# A minibinder against a Planktothrix mobilization protein

Target sequence: MKNPTKFQNQSKLKRIDVRVSEAELLLLQQYSTERQLSISEYVRRCSLSRNLPRPPTHSSKTTLSILVSKLIEELSALNTIARSSNHPDISERAVSIAQLLSEISQVSL

Starting binder: EEEEEEEEEEEEEEEYERRRAEEFRELKAMAAGYASDFEEAAKSTESLSAFVATNPDKMMKFAARLKEFLAQ

Backbone model:
């Protein structure tokens, strides 16, 4: 059979060693502290979980949804304005749209 | 043999997540490109009007694609 041999319940934990750069260690310390976890526990949860909760301040998915809603509103307004003659705020709307698109391009999920 | 089926399901789920991450990277690259397009168009009212007139629904379709991606 091709599957790994199942081990019985282990009463003691196994250890792995992982080499990281100094910059990576600082980030791991920051991320684990934000969640009130040890670095070891943080790494274990990240490597075994596909849907690790994000830090509590803002959900990236919620942030992206807000940006997309604002983008749709600005695009609808721009299309309405662009179909009429010149309007003094059309350039300001274009700048706002560019900023929303830039913010969307920087969202991490 | 049931373990083989379970592994195939896990591989399919991982492949789905990989494709989804790749799609989002593509959407982000498109957003950055459109941001540059709007910055260029915003340099003059004539450029902006021509840009919007040439592609009237292009940006709305992109926004709808983003919204659909979020719904998955």
């Amino acid at each position: 059979m091709k599957n790994p041999t199942k081990f019985q319940n282990q009463s003691k934990l196994k250890r792995i060693d992982v080499r990281v750069s100094e910059a990576e260690l600082l980030l791991l310390q920051q991320y684990s502290t934000e969640r009130q976890l040890s670095i070891s526990e943080y790494v274990r949860r990240c490597s075994l979980s596909r849907n690790l909760p994000r830090p509590p301040t803002h959900s990236s998915k919620t942030t992206l949804s807000i940006l997309v809603s604002k983008l749709i509103e600005e695009l609808s307004a721009l299309n309405t304005i662009a179909r009429s003659s010149n309007h003094p705020d059309i350039s300001e709307r274009a700048v706002s749209i560019a900023q929303l698109l830039s913010e969307i391009s920087q969202v991490s999920l | 043999e049931e373990e083989e089926e379970e592994e195939e399901e896990e591989e399919e789920e991982e492949e789905y997540e990989r494709r989804r991450a790749e799609e989002f990277r593509e959407l982000k690259a498109m957003a950055a490109g459109y941001a540059s397009d709007f910055e260029e168009a915003a340099k003059s009212t004539e450029s902006l009007s021509a840009f919007v007139a040439t592609n009237p629904d292009k940006m709305m379709k992109f926004a709808a694609r983003l919204k659909e991606f979020l719904a998955q």

All structures and outcomes below were computational predictions, and none came from a laboratory measurement.

## The binder's second helix near target His87

Step 1 made the swaps Glu4Asn+Leu48Val in the starting binder. Glu4 had no stable contact with the target, while Leu48, in the second helix, rested on target Ile90 and Ala94. The pair was predicted to boost binding and became the parent, the design on which further swaps were made. Val48 kept both contacts, and binder Thr45 now reached target His87 and Ile90. The shorter side chain may have let this end of the helix settle closer, though neither swap was tested alone.

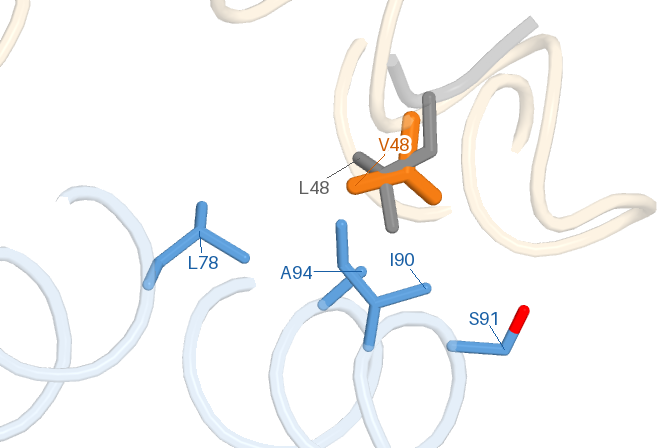
Leu48Val beside target Leu78, Ile90, Ser91 and Ala94, with the old side chain gray, the new one orange and target residues blue. Each close-up shows one of several predicted models, with close polar atoms joined by dashes; the text follows the consensus of the predictions, so the two can differ.

Step 2 tried Ser49Gln+Pro56Gln further along that helix. Ser49 had hydrogen-bonded to target His87, and Pro56 had only grazed target Asn79. The change was expected to enhance affinity and was carried forward. Gln49 kept the bond, leaned on His87 and added a hydrogen bond to the backbone of target Ala82, while Gln56 settled against Asn79. Glutamine's longer reach may have helped, as may removing a proline from within a helix.

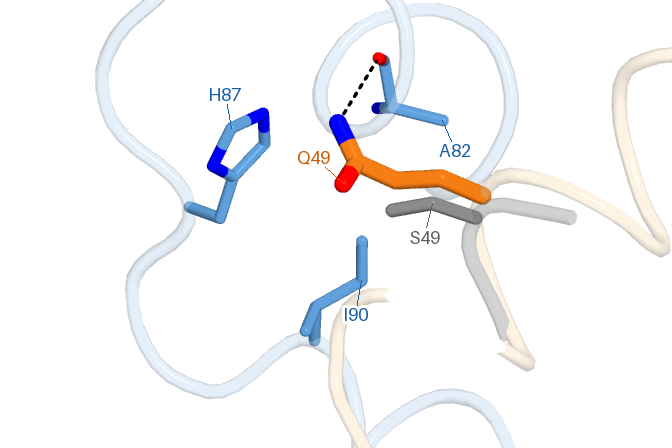
Ser49Gln with target Ala82, His87 and Ile90.

In step 3, Thr45Pro+Gln72Asn replaced the threonine lying on target His87 and Ile90 and the binder's terminal residue, which brushed target Lys61. The swaps were predicted to be harmless but brought no gain, so the parent stayed. Pro45 kept only Ile90, and binder Ala42 lost its backbone hydrogen bond to target Ser91. Proline is often tolerated at the start of a helix, which may explain why it cost little here.

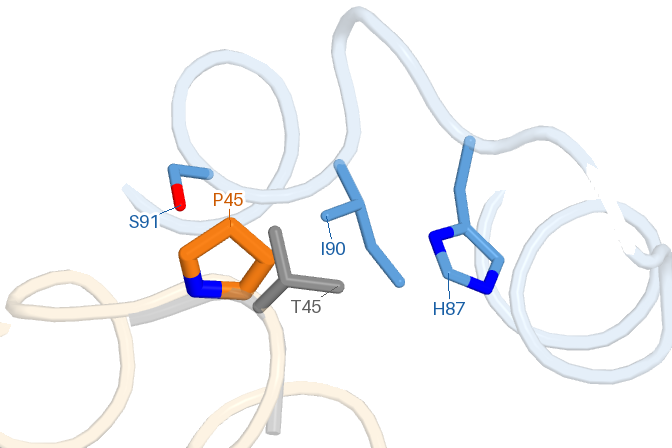
Thr45Pro next to target His87, Ile90 and Ser91.

## Contacts along both binder helices

Step 4 introduced Phe24Ile+Lys28Val in the first helix. Phe24 had nestled among target Leu64, Val107 and Leu109, while Lys28 had lain along target Ser105 and hydrogen-bonded to the Val107 backbone. The variant was predicted to diminish binding greatly. It could not be placed reliably on the target, so its contacts were unknown. Both replacements are shorter and beta-branched, and valine's side chain cannot hydrogen-bond, so the hold on the target's tail may have failed.

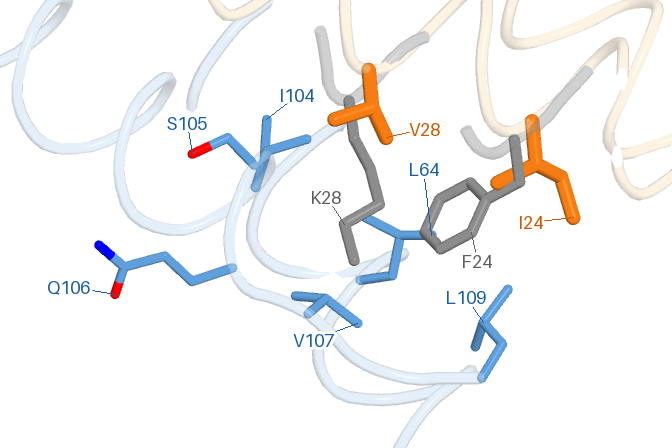
Phe24Ile+Lys28Val overlaid on the parent's pose, near target Leu64, Ser105, Val107 and Leu109.

Step 5 combined Thr45Pro+Ala63Gln. Thr45 had touched target His87 and Ile90, and Ala63, in the second helix, target Ile72. Expected affinity was essentially unchanged, and the parent was retained. Pro45 again kept only Ile90, while Gln63 spanned target Ile72 and Leu75. Binder Lys67 and Phe69 gained contacts as Gln56, Met60 and Leu66 lost some, suggesting that packing was merely redistributed.

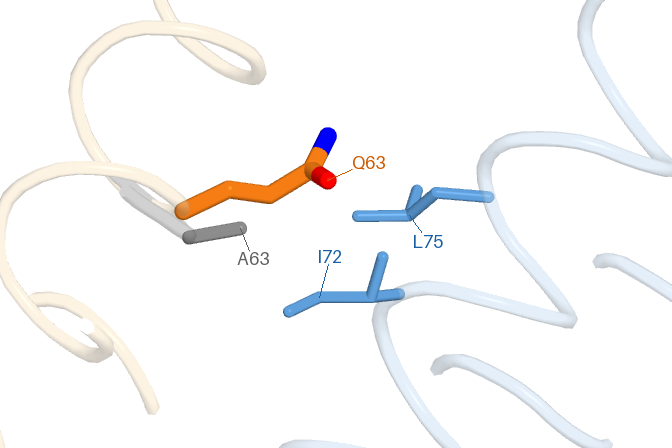
Ala63Gln with target Ile72 and Leu75, the old binder overlaid on the new pose.

Glu8Gly+Tyr34Phe followed in step 6, both in the first helix. Glu8 had made no lasting target contact, and Tyr34 had rested on target Leu101. This pair was predicted to be neutral and was not kept. Gly8 stayed out of the interface and Phe34 still met Leu101, so the ring probably mattered more than its hydroxyl.

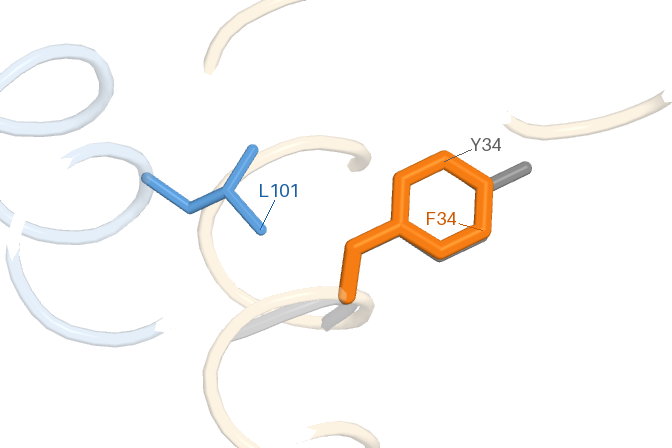
Tyr34Phe against target Leu101.

Step 7 tested Ala42Tyr+Met59Tyr. Ala42, at the end of the first helix, had made a backbone hydrogen bond to target Ser91, and Met59, in the second, had touched target Leu75. The swaps were expected to reduce affinity. Tyr42 lay on target Ala94 and Val95 without that bond, and Tyr59 kept Leu75, but binder Phe38 lost Leu75 and Thr45 lost both its partners. The bulky rings may have pushed neighboring residues off the target.

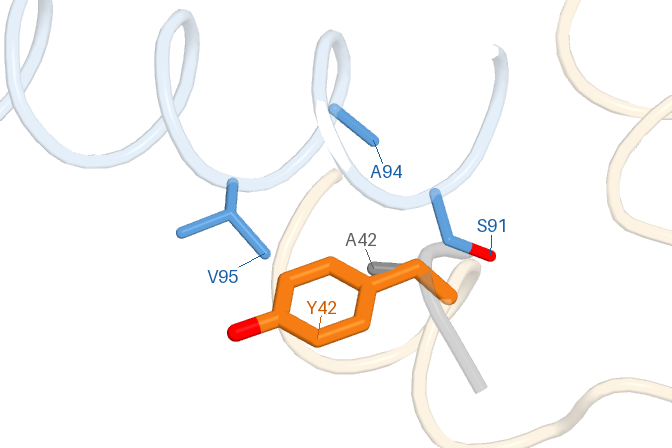
Ala42Tyr near target Ser91, Ala94 and Val95.

## The target's C-terminal helix and tail

In step 8, Phe24Asp+Val48Asn altered two distant sites. Phe24 had contacted target Leu64, Val107 and Leu109, and Val48 target Leu78, Ile90 and Ala94. The combination was predicted to be very harmful. Asp24 only skimmed Leu109, Asn48 kept just Ile90, and binder Thr45 came away from the target. Both patches are hydrophobic, so they probably offered these polar side chains little in return for shedding water.

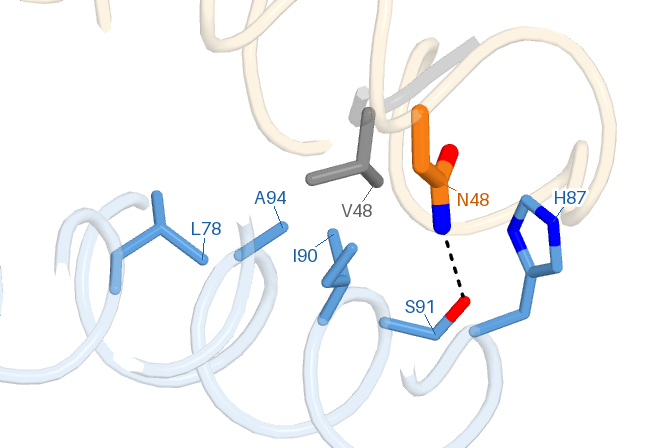
Val48Asn among target Leu78, His87, Ile90, Ser91 and Ala94.

Step 9, Phe24Ser+Tyr34Asn, replaced the ring that met target Leu64, Val107 and Leu109 and the ring on target Leu101. Predicted binding fell sharply. Ser24 hydrogen-bonded to the Leu109 backbone and Asn34 still touched Leu101, although binder Ala31 no longer did. The new hydrogen bond apparently could not make up for the lost nonpolar surface.

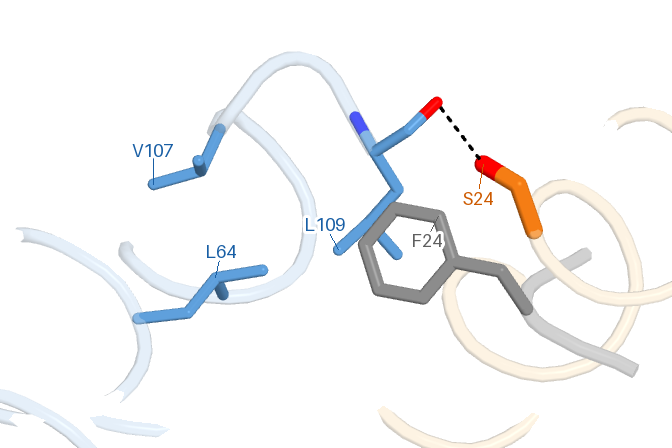
Phe24Ser with target Leu64, Val107 and Leu109.

Step 10 made Ala31Glu+Leu66Asn, one swap in each helix. Ala31 had sat against target Leu101, Ile104 and Ser105, and Leu66 against target Val68 and Ile104. These swaps were expected to reduce affinity severely. No trustworthy arrangement of the complex emerged. A plausible reading is that glutamate forced a charge into a tight, largely nonpolar space while asparagine removed hydrophobic packing nearby.

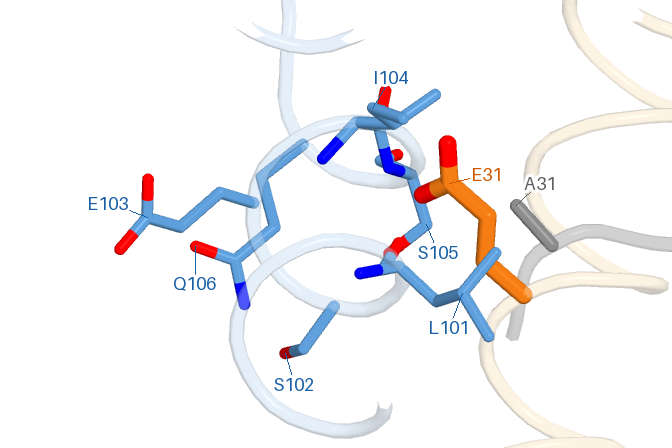
Ala31Glu overlaid on the parent's pose, beside target Leu101 through Gln106.

Step 11 brought together Glu22Arg+Glu39Gln+Thr45Pro. Glu22 had no steady partner on the target, Glu39 had brushed target Ala98, and Thr45 had lain on target His87 and Ile90. The set was predicted to be harmless, with no advantage over the parent, which stayed. Arg22 remained off the interface, Gln39 sat more fully on Ala98, and Pro45 gave up His87. The charges at binder positions 22 and 39 seemed to matter little.

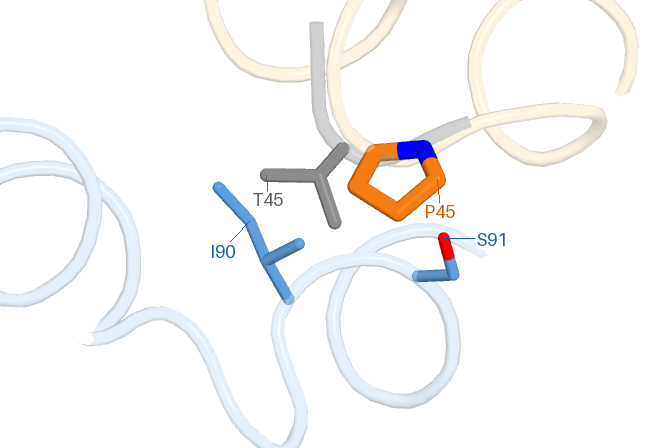
Thr45Pro with target Ile90 and Ser91, the old binder overlaid on the new pose.

Phe24Leu+Met59Phe made up step 12. Phe24 had bridged target Leu64, Val107 and Leu109, and Met59 had met target Leu75. The pair was predicted to diminish binding. Leu24 reached only Leu109, and although Phe59 kept Leu75, binder Phe38 lost it, as in step 7. Leucine may have been too small for its site, or a rigid ring may have fitted less well than flexible methionine.

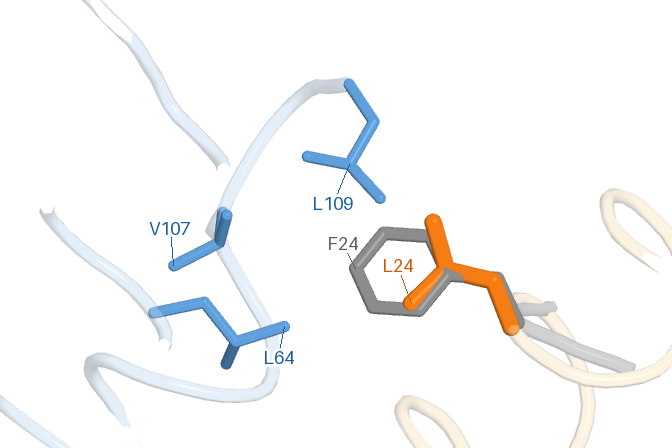
Phe24Leu beside target Leu64, Val107 and Leu109.

## Binder position 38 and the end of the second helix

Step 13 applied Phe38Tyr+Leu70Ile+Gln72Asn. Phe38, in the first helix, had sat among target Leu75, Ala94, Ile97, Ala98 and Leu101. Leu70 had touched target Leu64, Ser65 and Val68, and Gln72 had grazed target Lys61. The set was predicted to be helpful and became the new parent.

Tyr38 exchanged Leu75 for target Leu78 and kept its other partners. Ile70 added packing and a backbone hydrogen bond with Lys61, while Asn72 made no stable contact. Binder Gln56 now bonded to the Leu75 backbone, and binder Lys67 lay across target Val68 and Ile72. The second helix may have seated better overall, but no single swap could be credited.

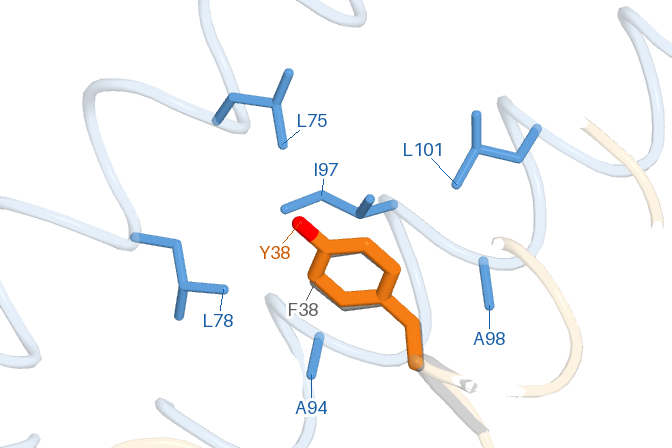
Phe38Tyr among target Leu75, Leu78, Ala94, Ile97, Ala98 and Leu101.

Step 14 tried Tyr34Phe+Ile70Phe. Tyr34 had leaned on target Leu101, and Ile70 on target Lys61, Leu64, Ser65 and Val68. Affinity was expected to drop. Phe34 kept its contact, but Phe70 held only Leu64 and turned toward target Leu109, while binder Lys67 lost its packing. Since Tyr34Phe had been tolerated in step 6, a poor fit at position 70 seemed the likelier explanation, though that comparison involved a different parent.

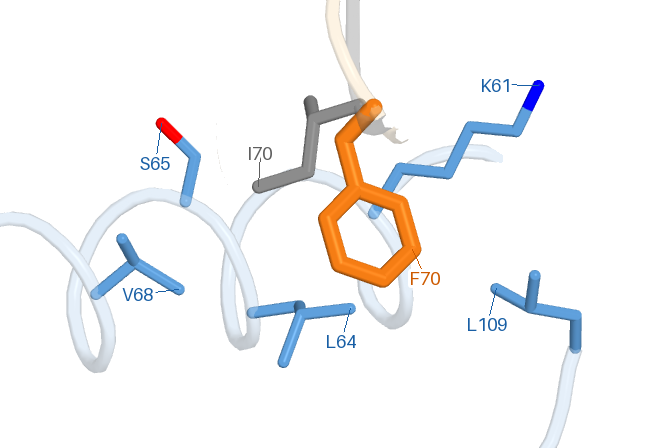
Ile70Phe with target Lys61, Leu64, Ser65, Val68 and Leu109.

In step 15 the swaps were Phe24Leu+Tyr38Phe. Phe24 had joined target Leu64 to the tail residues Val107 and Leu109, and Tyr38 had touched target Leu78, Ala94, Ile97, Ala98 and Leu101. Together they were predicted to be strongly harmful. Leu24 once more kept only Leu109, Phe38 shifted from Leu78 back to target Leu75, and binder Gln56 lost its hydrogen bond. Thinner packing at the tail probably combined with a partial undoing of step 13.

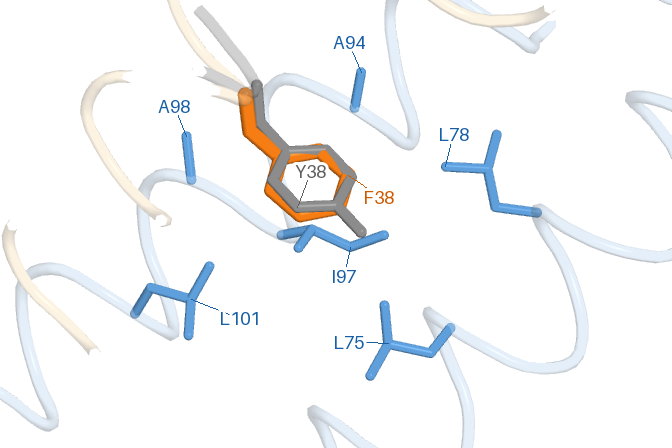
Tyr38Phe amid target Leu75, Leu78, Ala94, Ile97, Ala98 and Leu101.

Step 16 tested Ser44Asp+Phe69Tyr. Ser44, in the loop between the binder's helices, had lightly touched target Ser91, and Phe69 had rested on target Leu109. Predicted binding hardly moved, and the parent was kept. Both new residues reproduced the old contacts, perhaps because the added charge and hydroxyl could remain in water.

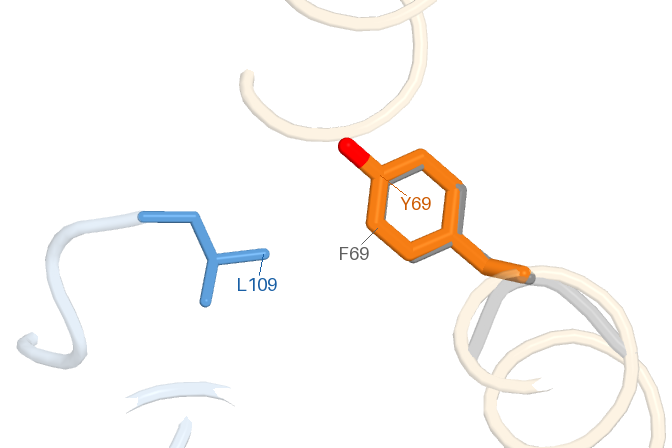
Phe69Tyr against target Leu109.

## Around target Leu101

Step 17 introduced Tyr34Asp+Gln49Tyr. Tyr34 had covered target Leu101, while Gln49 had both packed against and hydrogen-bonded to target Ala82 and His87. The pair was expected to reduce affinity substantially. Asp34 scarcely reached Leu101. Tyr49 left Ala82 for target Asn86 and Ile90 and bonded to the His87 backbone, and binder Tyr38 lost target Leu78. A short, charged side chain beside leucine and a rearranged polar site could each have contributed.

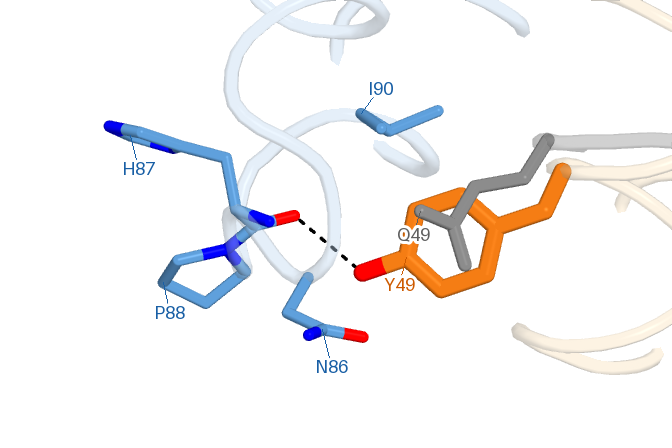
Gln49Tyr with target Asn86, His87, Pro88 and Ile90, the old binder overlaid on the new pose.

Step 18 made Met59Gln+Phe62Trp in the second helix. Met59 had spanned target Leu75 and Leu101, and Phe62 had also touched Leu101. The change was predicted to be harmful. Trp62 added target Leu71, but Gln59 merely grazed Leu75, and binder Ala31 lost target Leu101 and Ile104. The amide may have suited the leucines poorly, and the larger ring may have displaced the binder's first helix.

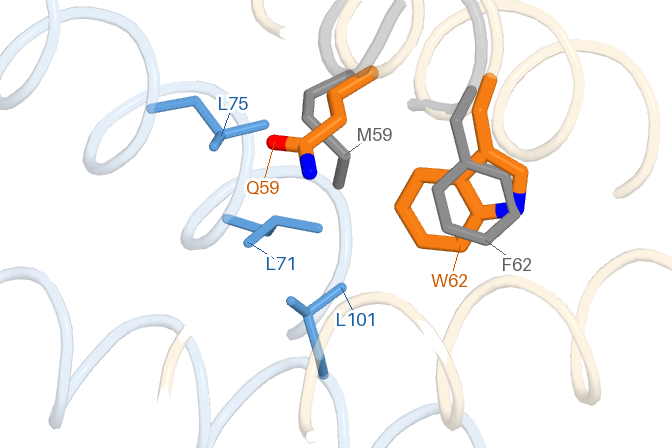
Met59Gln+Phe62Trp near target Leu71, Leu75 and Leu101.

Step 19 paired Ala31Ser+Tyr38Gln. Ala31 had fitted against target Leu101, Ile104 and Ser105, and Tyr38 against target Leu78, Ala94, Ile97, Ala98 and Leu101. The swaps were predicted to diminish binding drastically. With no dependable placement of the binder, new contacts could not be assigned. Making both positions more polar and removing a ring probably disrupted the hydrophobic center of the interface.

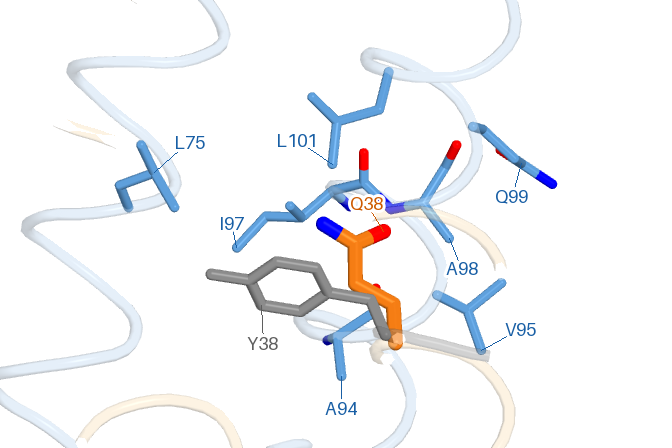
Tyr38Gln overlaid on the parent's pose, near target Leu75, Ala94, Ile97, Ala98 and Leu101.

## The whole interface

The best design came from step 13 and carried Glu4Asn+Phe38Tyr+Leu48Val+Ser49Gln+Pro56Gln+Leu70Ile+Gln72Asn. It was predicted to bind far better than the starting binder, and its interface was modelled with confidence.

Final binder: EEENEEEEEEEEEEEYERRRAEEFRELKAMAAGYASDYEEAAKSTESVQAFVATNQDKMMKFAARLKEFIAN

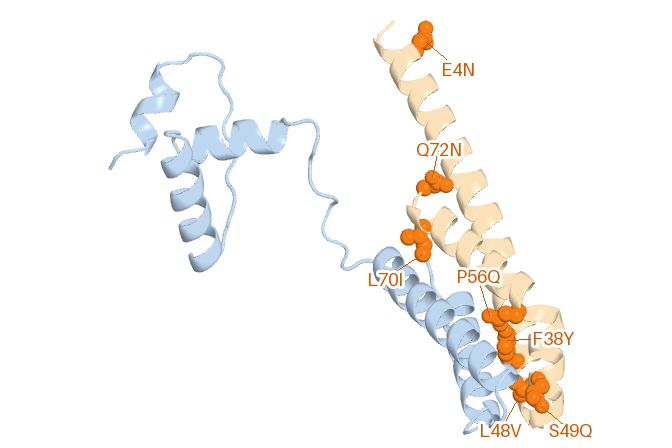
The final complex, with the target pale blue, the binder pale orange and side chains that differ from the start as orange spheres.

The predictions favored a continuous hydrophobic face across both binder helices, with each side chain sized to its site. On the first helix, that meant a large ring at 24 for target Leu64, Val107 and Leu109, a small alanine at 31, and aromatics at 34 and 38 around target Leu101, with tyrosine at 38 in the best design. On the second, it meant compact valine at 48, flexible methionine at 59, nonpolar Phe62 and Leu66, and an aliphatic residue such as isoleucine at 70.

At the edges, the favored design used long polar side chains that both packed and reached the target's backbone: Lys28 to Val107, Gln49 to Ala82 and Gln56 to Leu75. Binder positions 8, 22, 39, 44, 45, 63, 69 and 72 tolerated the swaps tried.

The predictions disfavored variants with smaller residues at 24, short polar or charged groups in the hydrophobic face, or bulky rings at 42, 49, 59 and 70. Because swaps always came in groups, these preferences remained inferences, best supported at position 24, where every variant lacking phenylalanine was predicted to bind less well.